A minibinder against a crossover junction endodeoxyribonuclease

The surface that this 81-residue minibinder covers on its target, a crossover junction endodeoxyribonuclease, comprises a largely nonpolar helix face, a strand near the amino terminus and neighboring proline-containing loops. All structures and changes in binding described here are computed, and none is measured.

Target sequence: MKRTLCFSGLPWPGVQLSQNGRSHWAKKAALTKNARKAAAYLCRSALDGPLPVLKAGTKLNVRLIVLPPDNRRRDESNMIERCKAYYDGIADALELDDCLFHHREQIWLEPKKPGNICIEIDWEEEE

Starting binder: MKKYLFYNYDVKIFDTYEELVEYAIENMGIDDPEEKKKFKEAMKKAEKAIESGEIFANGKVKGAPVMLTDEKTAYVYEIEE

In silico complex, binder last:
Amino acid sequence: MKRTLCFSGLPWPGVQLSQNGRSHWAKKAALTKNARKAAAYLCRSALDGPLPVLKAGTKLNVRLIVLPPDNRRRDESNMIERCKAYYDGIADALELDDCLFHHREQIWLEPKKPGNICIEIDWEEEE
Amino acid sequence: MKKYLFYNYDVKIFDTYEELVEYAIENMGIDDPEEKKKFKEAMKKAEKAIESGEIFANGKVKGAPVMLTDEKTAYVYEIEE
């Protein structure tokens, strides 16, 4: 049985560093923790039904759908590394080890400020 | 039950959109009355964009950026708990 979930609206990785405000100055070290927390909440909210139970010998397929903030050229492998906190949050939410993630080919859309990341996930379960 | 998630520098969940808006004003340090008015208008547009199901509404989680400037952007989401 194939199951899916998806969610969108995650900030472009690293965008949080230069905002004005009382609380934003304090926590460059905390930015990764908060990105992980946000991704966990969104993933949990997008999950329909029980936690995944992967079919034996299979992995969780993860795809980035990327809406870049501008037309600058970027590497797909670099994008996976930039989203590490988001993947950690997904692992937290689904209670899976990230070694079980299989990264599918990314989809890159037309640029639109401020940029965002959508995540699409699918997996197989025993019937 | 629908709730609202604010993500900028931190992550906070609120029972109502209005509570989220008041928190966001403090979080983003918006003290100027004219800037505050513009921000509240942008937040109202974001609320409507979440309801319309645009590109950010993929799956069960609907979110939108709120851009006051290129450097003052927050993210707001309607979630289920």

At the start, binder L5, Y7, V11, I13, Y77 and I79 lie against the target helix, between N34 and S45, while binder P65, M67 and T73 gather around target P114. Each round makes one or more replacements in the baseline, the best binder so far.

Round 1. Y7W enlarges a tyrosine on the binder's first strand that touches target P11, N34, A35 and A38. Computed binding is essentially unchanged, and the baseline stays. The tryptophan reaches target L42 and Y86 but leaves N34, so gains and losses may cancel.

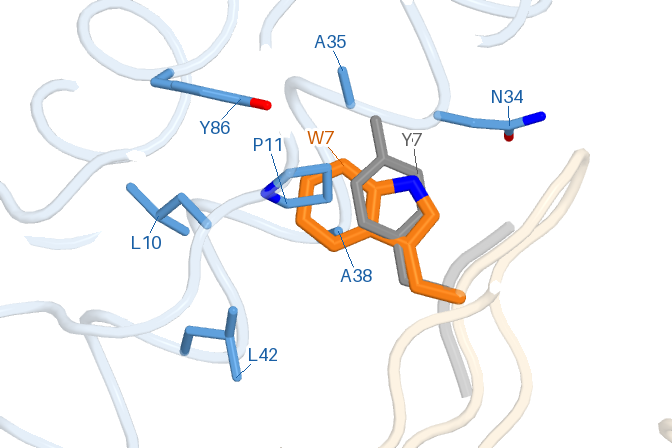
Binder Y7W, with the old side chain gray and the new one orange, among target residues in blue, including P11, A38, L42 and Y86. Only one of the repeated predictions is pictured each time, with dashes for its possible hydrogen bonds; the text goes by what most predictions agree on, which may be fewer bonds.

Round 2. Y77I replaces a fourth-strand tyrosine that rests on target G9 and L42 and hydrogen-bonds to the G9 backbone. Computed binding goes down sharply, and the tyrosine stays. The variant cannot be placed reliably on the target, which suggests that the starting interface depends on this ring or its hydroxyl.

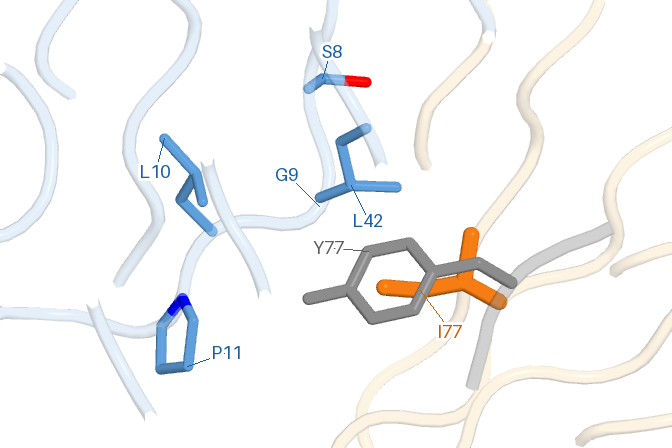
Binder Y77I beside target S8, G9, L10, P11 and L42.

Round 3. E71T removes the charge from a binder loop residue with no stable target contact. It is predicted to diminish binding and is dropped. The threonine finds no partner either, while binder M67 and D70 lose their hold on target K113, including a salt bridge. The effect may be indirect, through the shape of the loop.

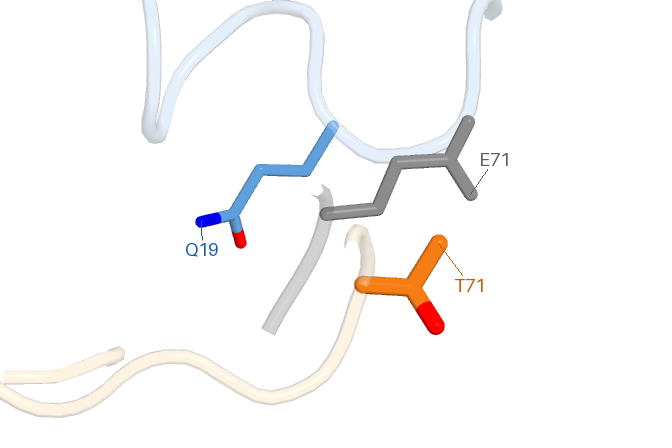
Binder E71T near target Q19.

Round 4. Y7W/Y9Q/A42L combines three replacements. Binder Y7 touches target P11 and the helix, Y9 in the following loop makes a backbone hydrogen bond to target N34, and A42 in the binder's second helix has no lasting target contact. Computed binding goes up, and all three enter the baseline. W7 fits among target L10, P11, A35, A38, L42 and Y86. Q9 hydrogen-bonds to the backbone of target Q16 and also lies against Q19, W25 and L31, while the binder's new L42 stays off the interface. Since Y7W alone is neutral, the gain probably needs at least one of the other replacements, but their shares cannot be separated.

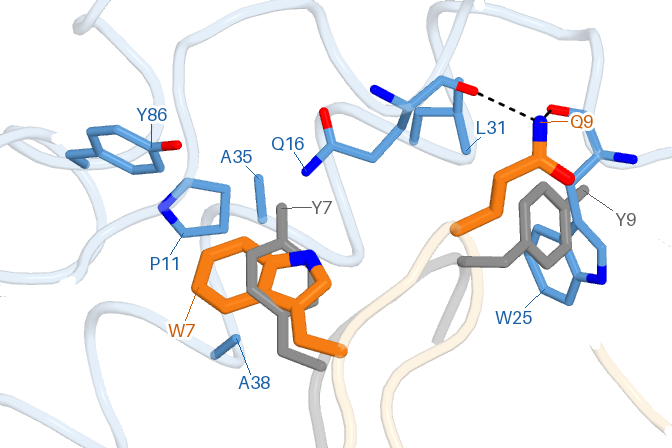
Binder Y7W and Y9Q with target P11, Q16, W25, L31, A35, A38 and Y86.

Round 5. N8L puts leucine in place of a loop asparagine that hydrogen-bonds to target Q19. Computed binding goes down, so N8 remains. Leucine makes no stable contact and the binder shifts, loosening W7 from target L42 and Q9 from target Q16. The polar side chain probably helps to position its neighbors.

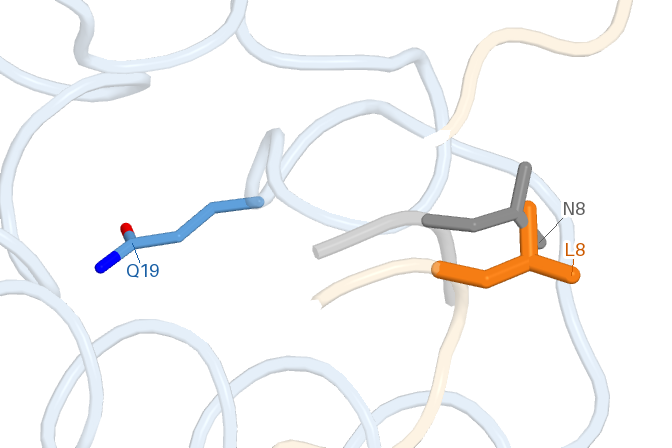
Binder N8L beside target Q19.

Round 6. I13Y introduces an aromatic ring on the second strand, where isoleucine leans on target Y41. The replacement is predicted to diminish binding greatly and is discarded. The tyrosine still touches Y41, so the contacts do not explain the loss.

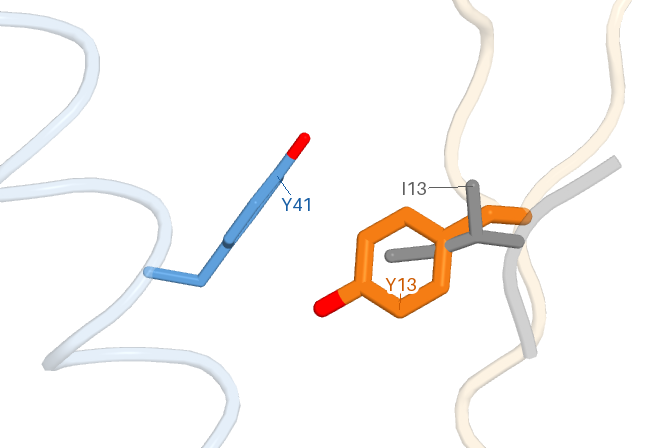
Binder I13Y beside target Y41.

Round 7. E26W replaces a first-helix glutamate that engages target R22 through a salt bridge, a backbone hydrogen bond and packing. Computed binding falls, and the baseline is retained. The tryptophan holds no target residue, and binder Q9 loses its packing against target Q16. An acid appears to suit this arginine better than a large neutral ring does.

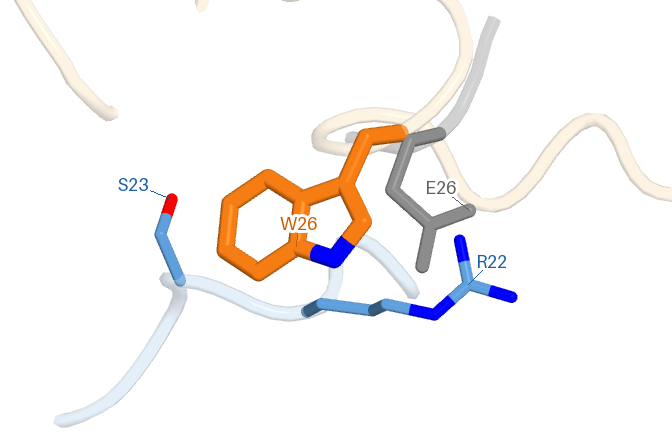
Binder E26W with target R22 and S23.

Round 8. E71Y alters a loop glutamate that, in this baseline, touches target N20 and pairs with it backbone to backbone. Predicted binding holds level, and the replacement is not kept. The tyrosine meets target S18 and preserves the N20 hydrogen bond, plausibly because that bond uses only main-chain atoms.

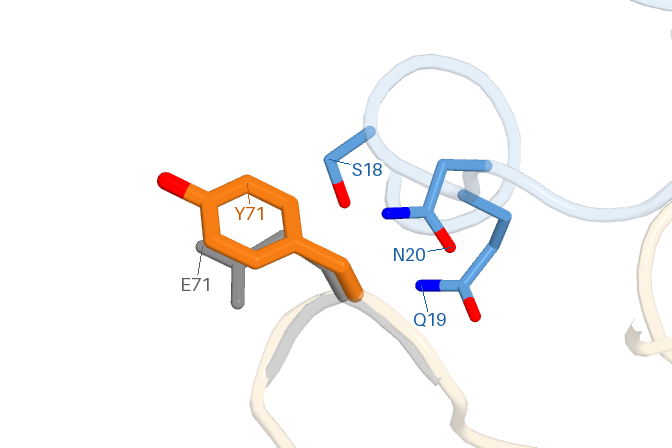
Binder E71Y with target S18, Q19 and N20.

Round 9. D70Y replaces the adjacent aspartate, which forms a salt bridge with target K113 and a backbone hydrogen bond to target Q19. Computed binding scarcely moves, and D70 stays. The tyrosine keeps the Q19 bond and settles against target S18, which may compensate for the lost charge pair.

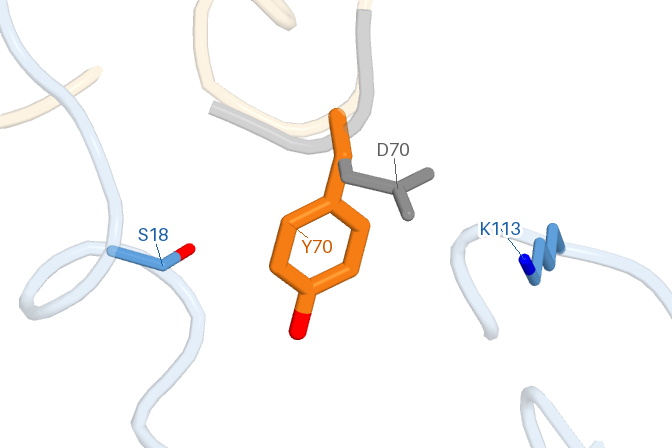
Binder D70Y with target S18 and K113.

Round 10. N27D/F56Y/K72G changes three separate sites. Binder N27, in the first helix, shares a backbone hydrogen bond with target R22; F56, in a loop, covers target S8 and G9; and K72, on the fourth strand, grazes target Q19 and N20. Together the replacements are predicted to diminish binding severely, and none is kept. The binder shifts: D27 loses R22, G72 only brushes target L17, and Y56 touches target C6 and pairs with the S8 backbone. New contacts along the target strand apparently fail to offset losses elsewhere, though no single replacement can be blamed.

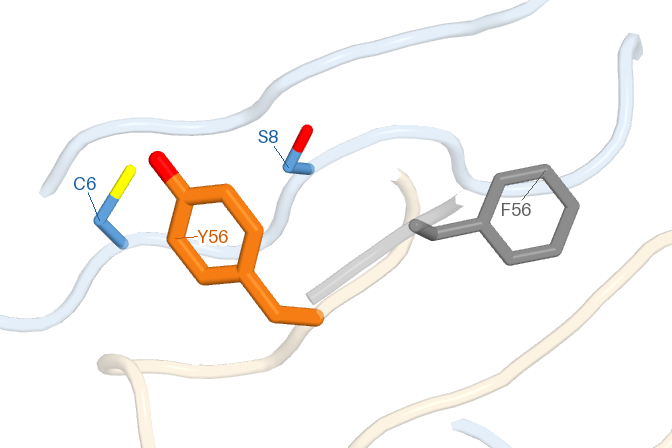
Binder F56Y with target C6 and S8, the old binder superimposed on the new pose.

Round 11. L5W enlarges a first-strand leucine that lies against target Y41. Computed binding drops steeply, leaving the baseline as it is. No dependable bound arrangement emerges. Taken with I13Y, this suggests that large rings are poorly accommodated around target Y41.

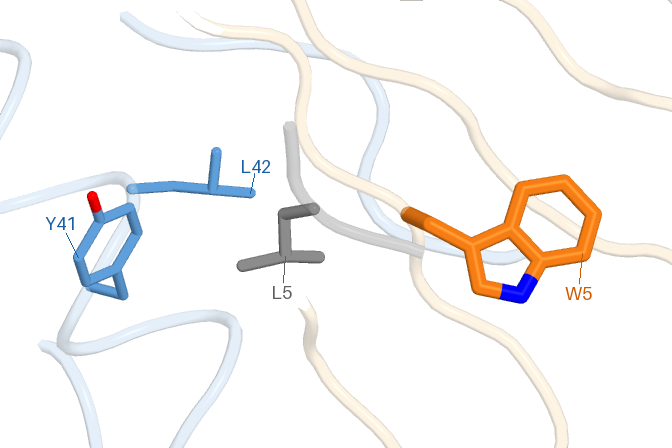
Binder L5W with target Y41 and L42.

Round 12. E78L exchanges a fourth-strand glutamate, which has no persistent target contact, for leucine. It is predicted to boost binding and joins the baseline. The leucine also stays clear of the target, but binder L5 now reaches target L42. The contacts explain little, although leucine may steady the binder's own strand.

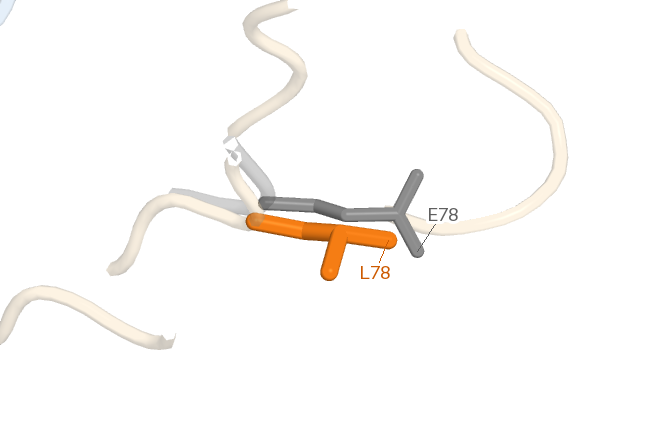
Binder E78L, with no target residue near enough to be drawn.

Round 13. Y77K puts a charge where tyrosine touches target L42 and hydrogen-bonds to the backbone of target G9. Computed binding goes far down, and the lysine is rejected. The model gives no trustworthy placement, probably because a charged group is costly to bury beside a leucine.

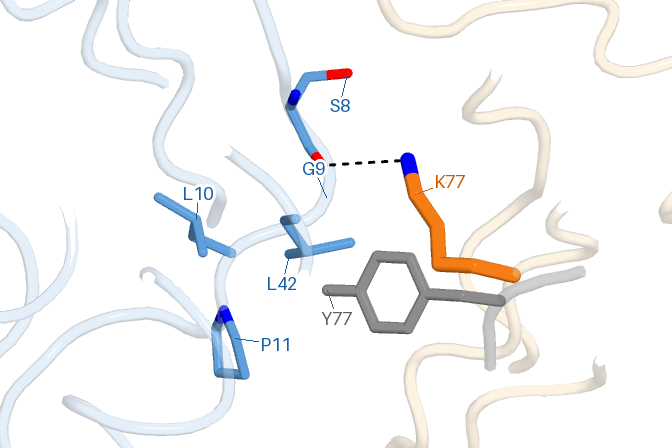
Binder Y77K beside target S8, G9, L10, P11 and L42.

Round 14. P65Y replaces a third-strand proline that sits against target P114. This is predicted to diminish binding, so the proline stays. The tyrosine keeps P114 and adds a hydrogen bond to the backbone of target K113. However, binder L5 and I79 lose target L42, and binder Y75 loses its bond to the backbone of target W12. The local gain seems to disturb the wider fit.

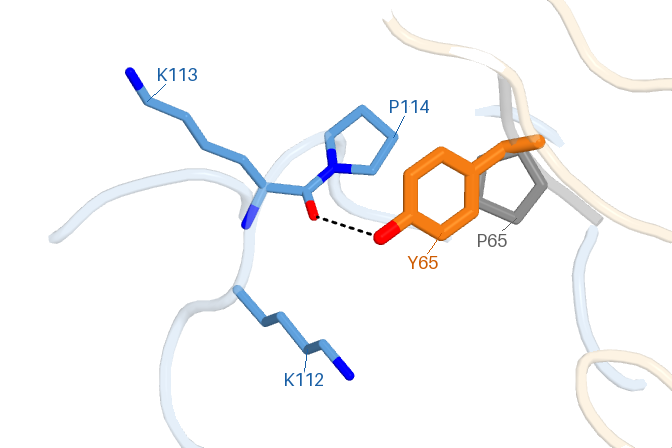
Binder P65Y with target K112, K113 and P114.

Round 15. E71Q neutralizes the loop glutamate, which has no stable target contact in the current baseline. Computed binding is about the same, and E71 is retained. Glutamine likewise finds no partner. The charge appears dispensable, so the earlier cost of threonine may reflect its branching close to the backbone.

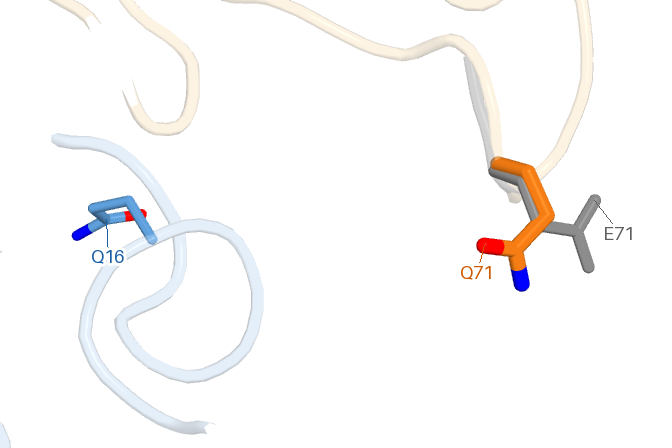
Binder E71Q near target Q16.

Round 16. Y77I is tried on the baseline carrying Y7W/Y9Q/A42L/E78L, where the tyrosine touches target L42 and bonds to the backbone of target G9. Computed binding goes up, and isoleucine is carried forward. It keeps the L42 contact as the binder shifts. Binder N8 gains a backbone hydrogen bond to target Q16, binder K60 a salt bridge with target D48, and binder V61 a contact with target F7, while binder V11 and F56 give up some packing. In contrast to round 2, the accumulated replacements may hold the binder well enough for it to release G9 and reseat.

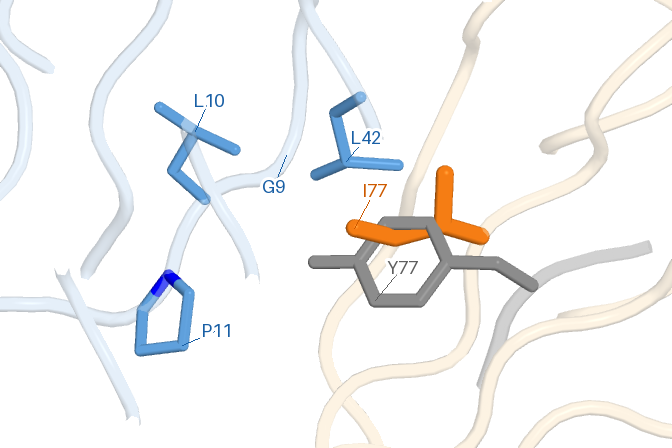
Binder Y77I with target G9, L10, P11 and L42.

Round 17. W7Y restores the starting residue where tryptophan contacts target P11, A35, A38, L42 and Y86. The reversal is predicted to diminish binding greatly, and W7 remains. Tyrosine hydrogen-bonds to the backbone of target A35 but reaches neither L42 nor Y86, and binder Q9 and D70 lose their bonds to target Q16 and Q19, respectively. The larger ring, neutral in round 1, now seems to support the surrounding polar contacts.

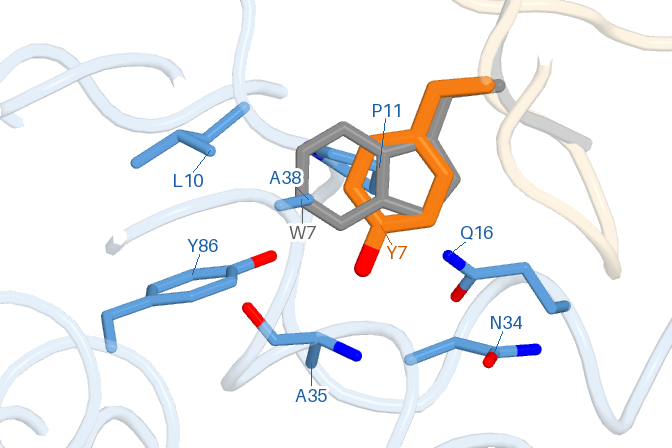
Binder W7Y among target residues including P11, Q16, A35, A38 and Y86.

The best design is that of round 16, Y7W/Y9Q/A42L/Y77I/E78L. Its computed binding is far above that of the starting binder, and its interface is modelled with confidence.

Final binder: MKKYLFWNQDVKIFDTYEELVEYAIENMGIDDPEEKKKFKELMKKAEKAIESGEIFANGKVKGAPVMLTDEKTAYVILIEE

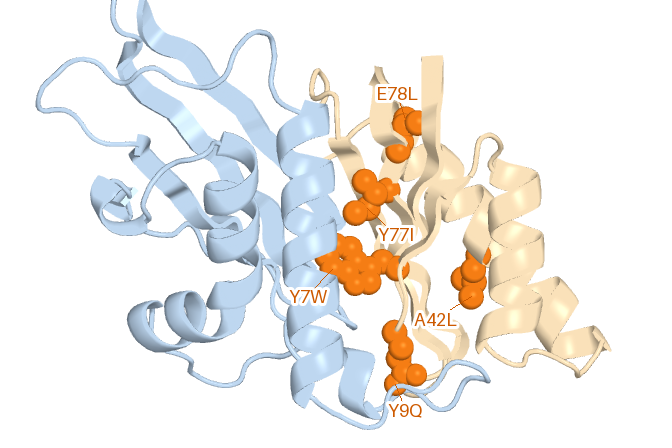
The whole final complex, with the target pale blue, the binder pale orange and the side chains that differ from the start as orange spheres.

Against the target helix, the predictions favor one large ring accompanied by aliphatic side chains. Tryptophan at binder position 7 spans target P11, A35, A38, L42 and Y86, while binder L5, I13, I77 and I79 cover target Y41 and L42. Isoleucine is favored at position 77 only after other replacements are in place; the starting binder fares much better with tyrosine.

Around this core, the predictions favor polar partners for the target segment from Q16 to W25: asparagine at binder position 8, glutamate at 26 facing target R22, and glutamine at 9, although that replacement is never tested alone. Proline at binder position 65 suits target P114, and leucine at 78 appears to help indirectly. The final model also pairs the backbones of binder V61 and G63 with target S8.

The predictions argue against large aromatics at binder positions 5, 13, 26 and 65, leucine at 8, threonine at 71 and lysine at 77. Tyrosine at 70 or 71 is tolerated but brings no computed gain.